# Nanobody designs against the Clostridial ribosomal processing cysteine protease Prp

Target sequence: MVRVEIFEDDAGRIAAFQVEGHAGFGESGEDLVCAAVSVLTQTAVLGLEHHLDASPEVEVDKGRLRCTLPVLTVKNAERAEVILRTMYLGLMAIAENYDQYIQVKMRRWTGC

Starting nanobody, numbered sequentially along the chain: EVQLVESGGGLVQAGGSLRLSCVASGIGLILLMMAWYRQPPGNERDWVATILSKYINYADSVKGRFTVSRDNAKNTLYLQMNSLEPEDTATYYCWDDVNRIWGQGTLVTVSS

The two are predicted to dock like this:
Amino acid sequence: MVRVEIFEDDAGRIAAFQVEGHAGFGESGEDLVCAAVSVLTQTAVLGLEHHLDASPEVEVDKGRLRCTLPVLTVKNAERAEVILRTMYLGLMAIAENYDQYIQVKMRRWTGC
Amino acid sequence: EVQLVESGGGLVQAGGSLRLSCVASGIGLILLMMAWYRQPPGNERDWVATILSKYINYADSVKGRFTVSRDNAKNTLYLQMNSLEPEDTATYYCWDDVNRIWGQGTLVTVSS
Repeated sequence: MVRVEIFEDDAGRIAAFQVEGHAGFGESGEDLVCAAVSVLTQTAVLGLEHHLDASPEVEVDKGRLRCTLPVLTVKNAERAEVILRTMYLGLMAIAENYDQYIQVKMRRWTGC
Repeated sequence: EVQLVESGGGLVQAGGSLRLSCVASGIGLILLMMAWYRQPPGNERDWVATILSKYINYADSVKGRFTVSRDNAKNTLYLQMNSLEPEDTATYYCWDDVNRIWGQGTLVTVSS
């Protein structure tokens, strides 16, 4: 199962996210979900790097990706929210049909 | 179909160096999250390193000795291995997180 945690700040904007999943082959449906989640979340990281003046803080390790927004200007915070909310919409669309393979949880961001 | 082909393995004395390559073909691109794993003889596959864009992380056992890099123009991921130890003996695999595929592996043998 792929686990996605989305962290929202007090303004309701996405401030961070984390993706966990194991490398390797699972059931056919699980592999498709893993690939879809990987493209959505990793492309969001590239989008943040491309469109923001400050790079996100990104940690990668065995089957795990964590992305945390830095302190942003108002303009860059709006760009980041568009990118991350679009990622979230895609993740929720996947979860709607594949809830046995993906869990998306919304959390309060407390790591200021 | 996407393929990953590792190369550069061989026999090396302890303290030596090797550079491994992983070439992606077909529609496979190494622009997103890629990883190196290794499988010592008779053991499970162990995580070595992960790369996404400029973000890289290593297993503690290889930090400071191994370096991951990529050449996007050649669609190639590299693993530079320095100060090799007999415990580094393994078959080394690259992993494409988006396509959920392994390469065929390249054998590295480190003699004492």

All structures and binding changes are computational predictions, unconfirmed by measurement.

## CDR1 and CDR2

Design 1 introduces L31->I/L32->Y/S53->M. In the starting binder, L31 has no steady contact, L32 rests against target Q42 and L46, and S53 hydrogen-bonds to target E49. Predicted target engagement improves, and this design becomes the parent sequence. I31 grazes target L46, Y32 keeps the leucine's contacts and adds a hydrogen bond to T43, and M53 lies across V45, L46 and E49. Fuller coverage of this partly hydrophobic helix may explain the gain.

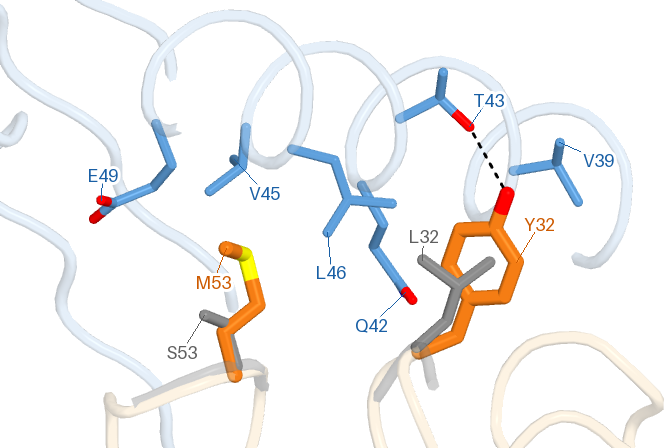
L32->Y/S53->M near target Q42, T43, L46 and E49, with old side chains gray, new ones orange and target residues blue. In every panel, a dashed line is a polar contact in that particular model; a bond that most other predictions lack is treated as absent in the text.

Design 2 tests L52->I/Y55->L. Binder L52 contacts target Q42, V60 and L65, while Y55 touches E49 and V58 and hydrogen-bonds to E49 and the P56 backbone. The variant is predicted to fall far short of the parent sequence. It has no reliable placement on the target, so contacts cannot explain the result, although leucine lacks the tyrosine's hydrogen-bonding hydroxyl.

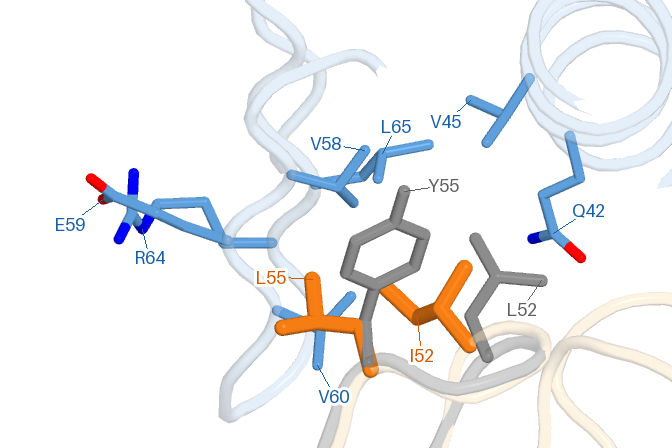
L52->I/Y55->L laid onto the parent's pose, near target Q42, V58, V60 and L65.

Design 3 combines T50->I/Y55->L. Binder T50 lies against target V60 and D61 and hydrogen-bonds to the D61 backbone; Y55 spans target E49, P56 and V58. This binder greatly underperforms the parent in the model, and its position is again uncertain. Both edits remove hydroxyls. Y55->L is common to designs 2 and 3, making it a suspect, but it is never tested alone.

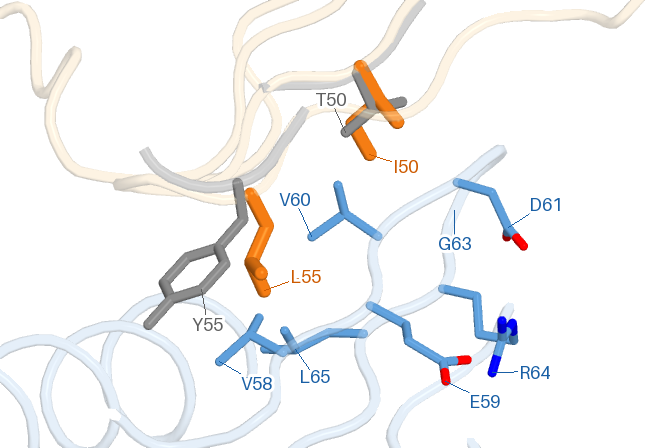
T50->I/Y55->L laid onto the parent's pose, near target V58, V60 and D61.

## CDR2 and CDR3

Design 4 carries M53->S/V98->I. Binder M53 covers target V45, L46 and E49, and V98 touches V39. Predicted engagement is comparable, and the parent is retained. S53 regains its hydrogen bond to target E49, while binder Y55 loses hold of that glutamate. The longer I98 reaches target S38 as well as V39. The edits may offset each other, or each may matter little.

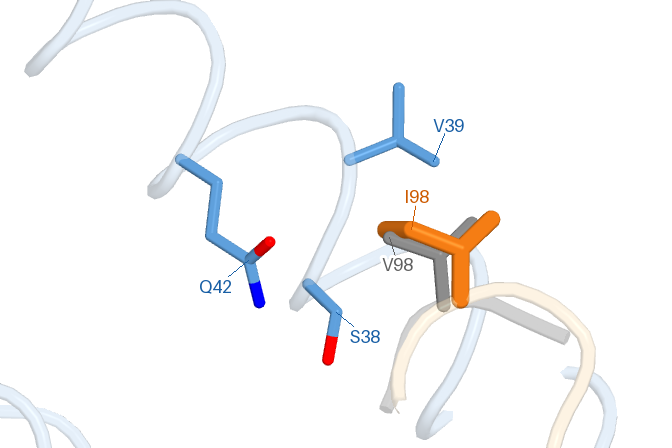
V98->I beside target S38, V39 and Q42.

Design 5 introduces L52->F/R100->Q. Binder L52 contacts target Q42, V60 and L65; R100 hydrogen-bonds to the target H22 backbone and lies along C34 and A35. This variant is expected to bind better and becomes the parent. F52 adds target V45 to the leucine's contacts, while Q100 gives up the hydrogen bond but also touches D31. The aromatic ring plausibly fills the hydrophobic space between helix and strand more completely, though either edit could be responsible.

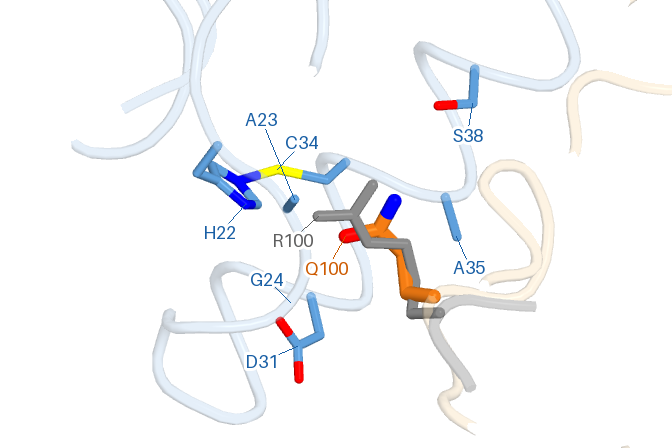
R100->Q near target H22, D31, C34 and A35.

Design 6 makes D97->N/V98->S. Binder D97 hydrogen-bonds to target S38 and Q42, and V98 sits against S38 and V39. The resulting binder performs far worse than the parent in the prediction. N97 keeps the same hydrogen-bond partners, and S98 bonds to target Q42 but leaves S38 and V39. Loss of nonpolar cover on V39, loss of the aspartate's charge, or both may account for the drop.

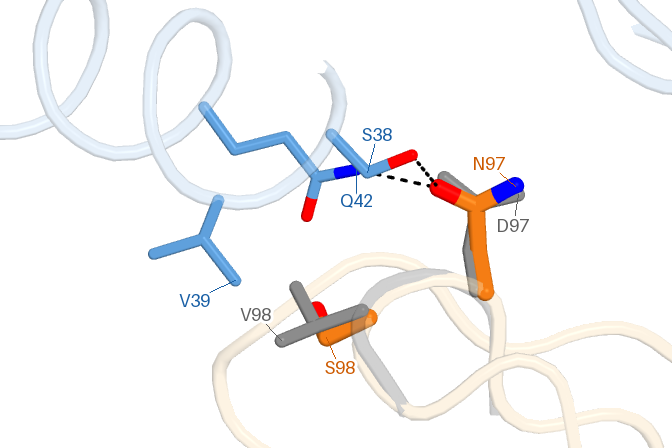
D97->N/V98->S beside target S38, V39 and Q42.

Design 7 comprises Y55->S/I56->N/V98->I/N99->H. Binder Y55 hydrogen-bonds to target E49 and the P56 backbone and touches V58. Binder I56 grazes target V60, V98 contacts S38 and V39, and N99 has no steady partner. Predicted engagement improves, and the whole set passes into the parent. S55 hydrogen-bonds to the target V58 backbone, while the other edited positions keep similar contacts. Binder F52 now reaches target L46 and V58, and binder M33 reaches L65. The small serine may let CDR2 settle closer, although its effect is not isolated.

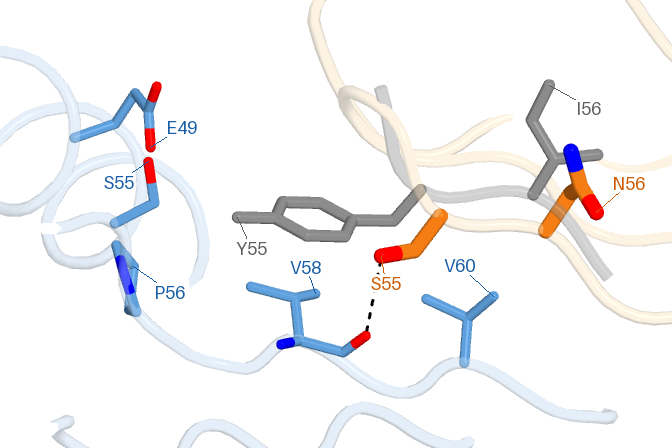
Y55->S/I56->N near target E49, P56, V58 and V60.

Design 8 tests M53->L/S55->M/D97->Y. Binder M53 covers target V45, L46 and E49, S55 bonds to the V58 backbone, and D97 now hydrogen-bonds to H22 as well as S38 and Q42. Predicted binding is far weaker than the parent's, and the model cannot place the variant with confidence. A bulky tyrosine may not fit the aspartate's polar site, but no contacts are available to support this.

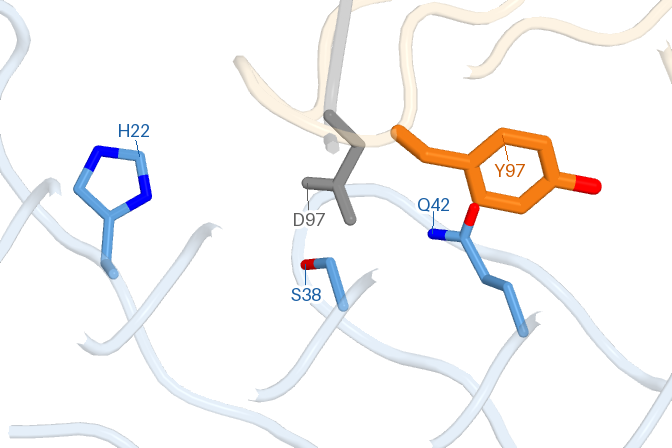
D97->Y near target H22, S38 and Q42.

## The Q42 helix and its neighboring strands

Design 9 reverts two positions with Y32->L/F52->L. Binder Y32 contacts target Q42 and L46 and hydrogen-bonds to T43; F52 touches Q42, V45, L46, V58 and L65. This binder greatly underperforms the parent in the model. L32 retains only target Q42, and L52 touches only V60 and L65, losing the helix. The aromatic rings probably supply reach that the leucines lack, though their shares cannot be separated.

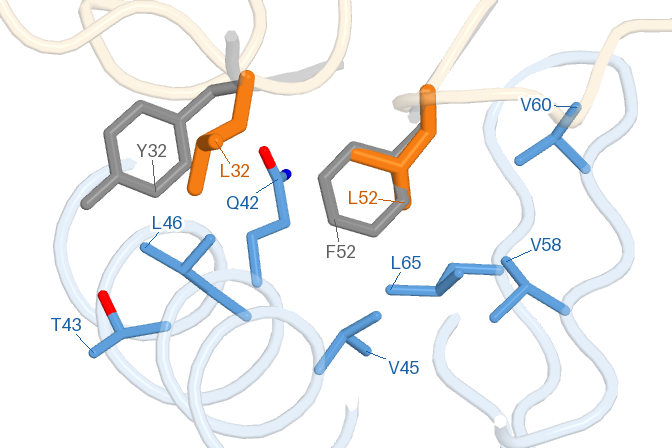
Y32->L/F52->L near target Q42, T43, V45, L46 and L65.

Design 10 carries M33->E/Q100->G. Binder M33 touches target L65 and bonds to Q42 through its own backbone, while Q100 lies along target D31, C34 and A35. Predicted engagement is reduced. E33 keeps the backbone bond and adds a hydrogen bond to target H22 but leaves L65, and G100 makes no steady contact. The new bond apparently does not repay the lost packing.

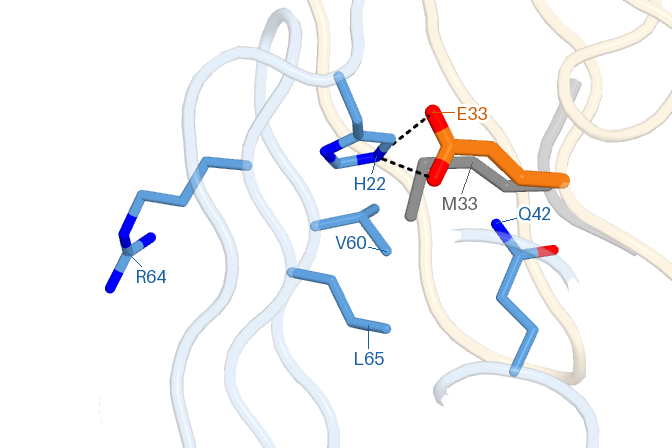
M33->E near target H22, Q42 and L65.

Design 11 makes I31->E/N56->S/I98->M. Binder I31 and N56 only brush target L46 and V60, respectively, and I98 sits against S38 and V39. The variant is expected to bind less well than the parent. E31 and S56 remain peripheral, while M98 shifts from target S38 to Q42 and keeps V39. These small changes do not clearly explain the decline; flexible methionine may fit less snugly than a branched side chain.

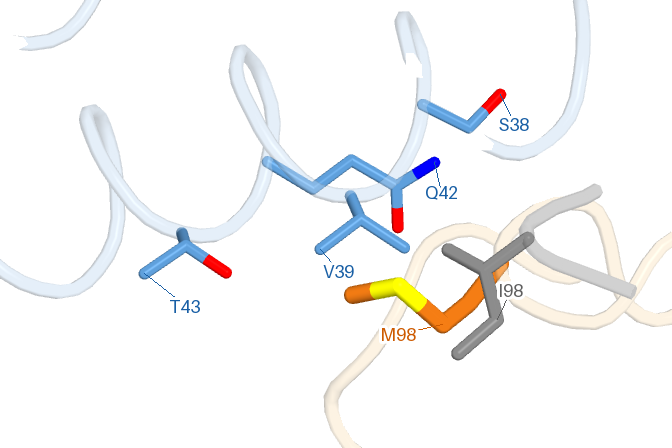
I98->M beside target S38, V39 and Q42.

Design 12 combines D97->R/I98->F. Binder D97 hydrogen-bonds to target H22, S38 and Q42, and I98 covers S38 and V39. This binder falls far below the parent in the prediction. R97 keeps the bond to target S38 and extends to G63 but loses H22 and Q42, while F98 touches only V39. A long, positive side chain seems poorly suited to a site that accommodates a short carboxylate.

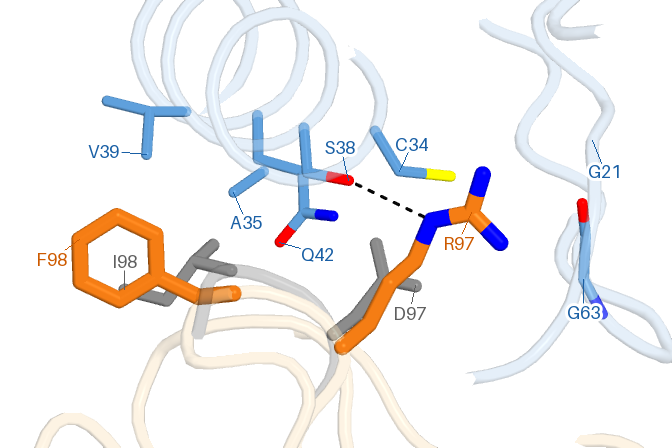
D97->R/I98->F near target S38, V39, Q42 and G63.

Design 13 introduces F52->M/M53->Y. Binder F52 bridges the target helix to V58 and L65, and M53 covers target V45, L46 and E49. Predicted engagement is greatly reduced. M52 loses target L46 and V58, Y53 retains only E49, and binder M33 loses L65. Thinner coverage of the hydrophobic patch is a likely cause.

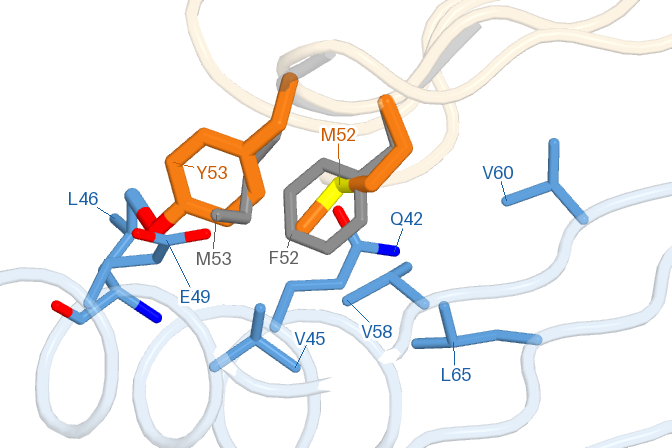
F52->M/M53->Y near target V45, L46, E49, V58 and L65.

## The strand edge and the flanking loops

Design 14 tests F52->L/M53->L/S55->Y. Binder F52 and M53 share target V45 and L46, and binder S55 bonds to the target V58 backbone. The variant is predicted to bind more weakly than the parent. Y55 recovers its hydrogen bonds to target E49 and the P56 backbone, but L52 again touches only V60 and L65, and L53 only L46. The restored polar contacts seem insufficient to offset the lost helix packing.

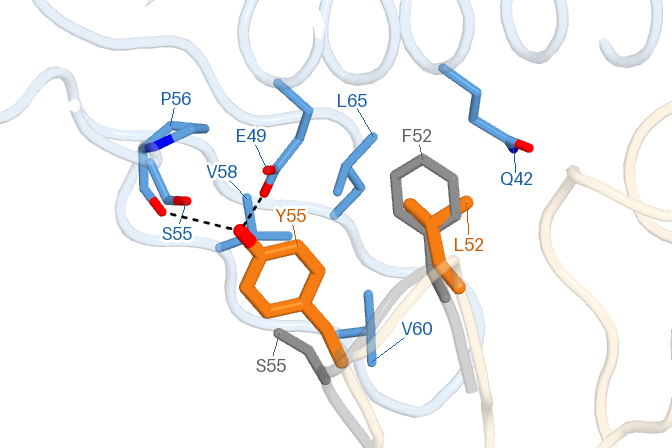
F52->L/S55->Y near target E49, P56, V58, V60 and L65.

Design 15 carries Y32->W/S55->D/I98->A. Binder Y32 contacts target Q42 and L46 and hydrogen-bonds to T43, S55 bonds to the V58 backbone, and I98 covers S38 and V39. This binder underperforms the parent in the model. W32 gains target V39 but loses the T43 bond, D55 bonds to the V60 backbone instead, and A98 only skims the helix. The missing tyrosine hydroxyl and the shortened side chain at 98 are both plausible costs.

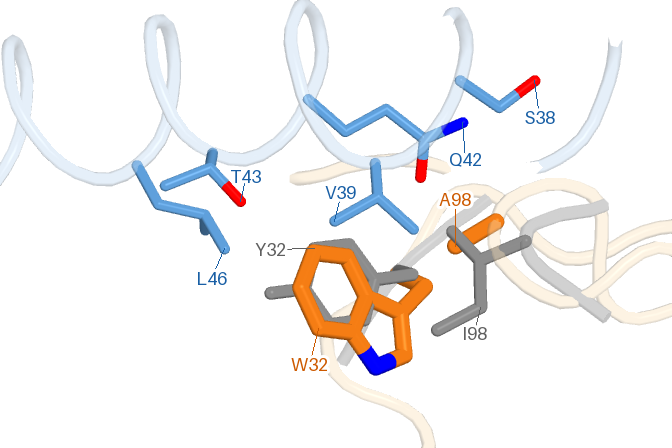
Y32->W/I98->A near target S38, V39, Q42, T43 and L46.

Design 16 makes S55->R/N56->D/D97->G. Binder S55 bonds to the target V58 backbone, N56 grazes V60, and D97 bonds to H22, S38 and Q42. Predicted engagement drops sharply. R55 forms a salt bridge with target E49 and bonds to the P56 backbone, D56 stays peripheral, and G97 only brushes S38. Binder F52, M53 and Q100 also lose some packing. Removing the aspartate's hydrogen bonds probably outweighs the salt bridge.

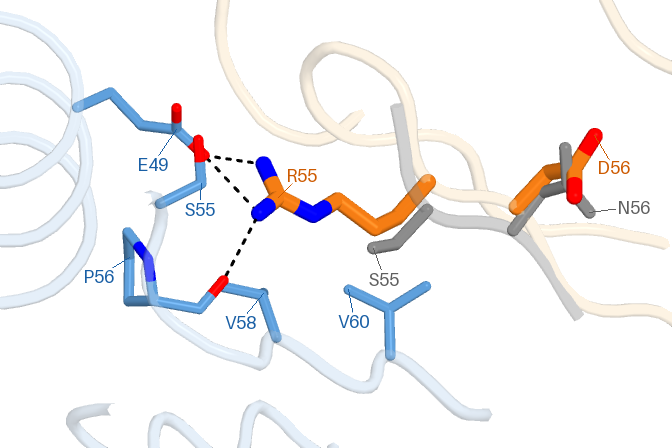
S55->R/N56->D near target E49, P56, V58 and V60.

## The assembled interface

The best binder is design 7, which accumulates L31->I/L32->Y/L52->F/S53->M/Y55->S/I56->N/V98->I/N99->H/R100->Q. It is predicted to bind far better than the starting nanobody, with a confidently modelled interface.

Final sequence: EVQLVESGGGLVQAGGSLRLSCVASGIGLIIYMMAWYRQPPGNERDWVATIFMKSNNYADSVKGRFTVSRDNAKNTLYLQMNSLEPEDTATYYCWDDIHQIWGQGTLVTVSS

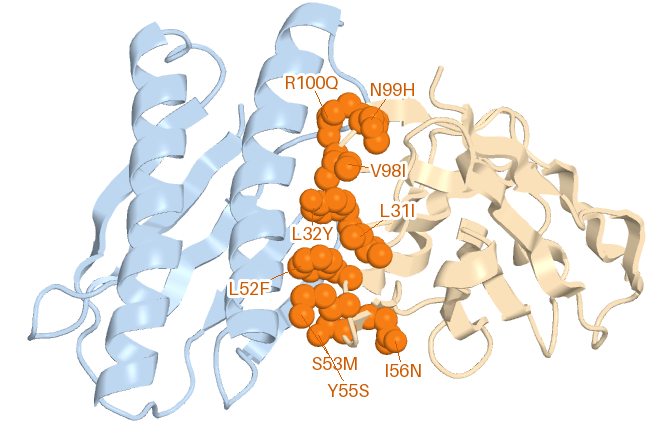
The final complex, with the target pale blue, the binder pale orange and side chains that differ from the start shown as orange spheres.

The predictions favor broad nonpolar coverage of target V45, L46, V58 and L65, supplied by phenylalanine at binder position 52 and methionines at 33 and 53. Tyrosine at binder 32 suits the helix, combining packing with a hydrogen bond to target T43. Along the target strand, small polar residues at binder 50, 55 and 57 bond to the backbone.

In CDR3, the predictions favor aspartate at 97 for target H22, S38 and Q42, isoleucine or valine at 98 for V39, and a side chain such as glutamine at 100 to cover C34 and A35. Binder W47 against target D61 and K62, and W95 and W102 against the G24 loop, also carry the interface but are untested.

Because edits are always combined, individual preferences remain inferences. The predictions argue most consistently against replacing binder D97, since every design that does so fares far worse. They also disfavor giving up the aromatic ring at 52, shrinking position 98, and trading nonpolar packing for an extra hydrogen bond or salt bridge.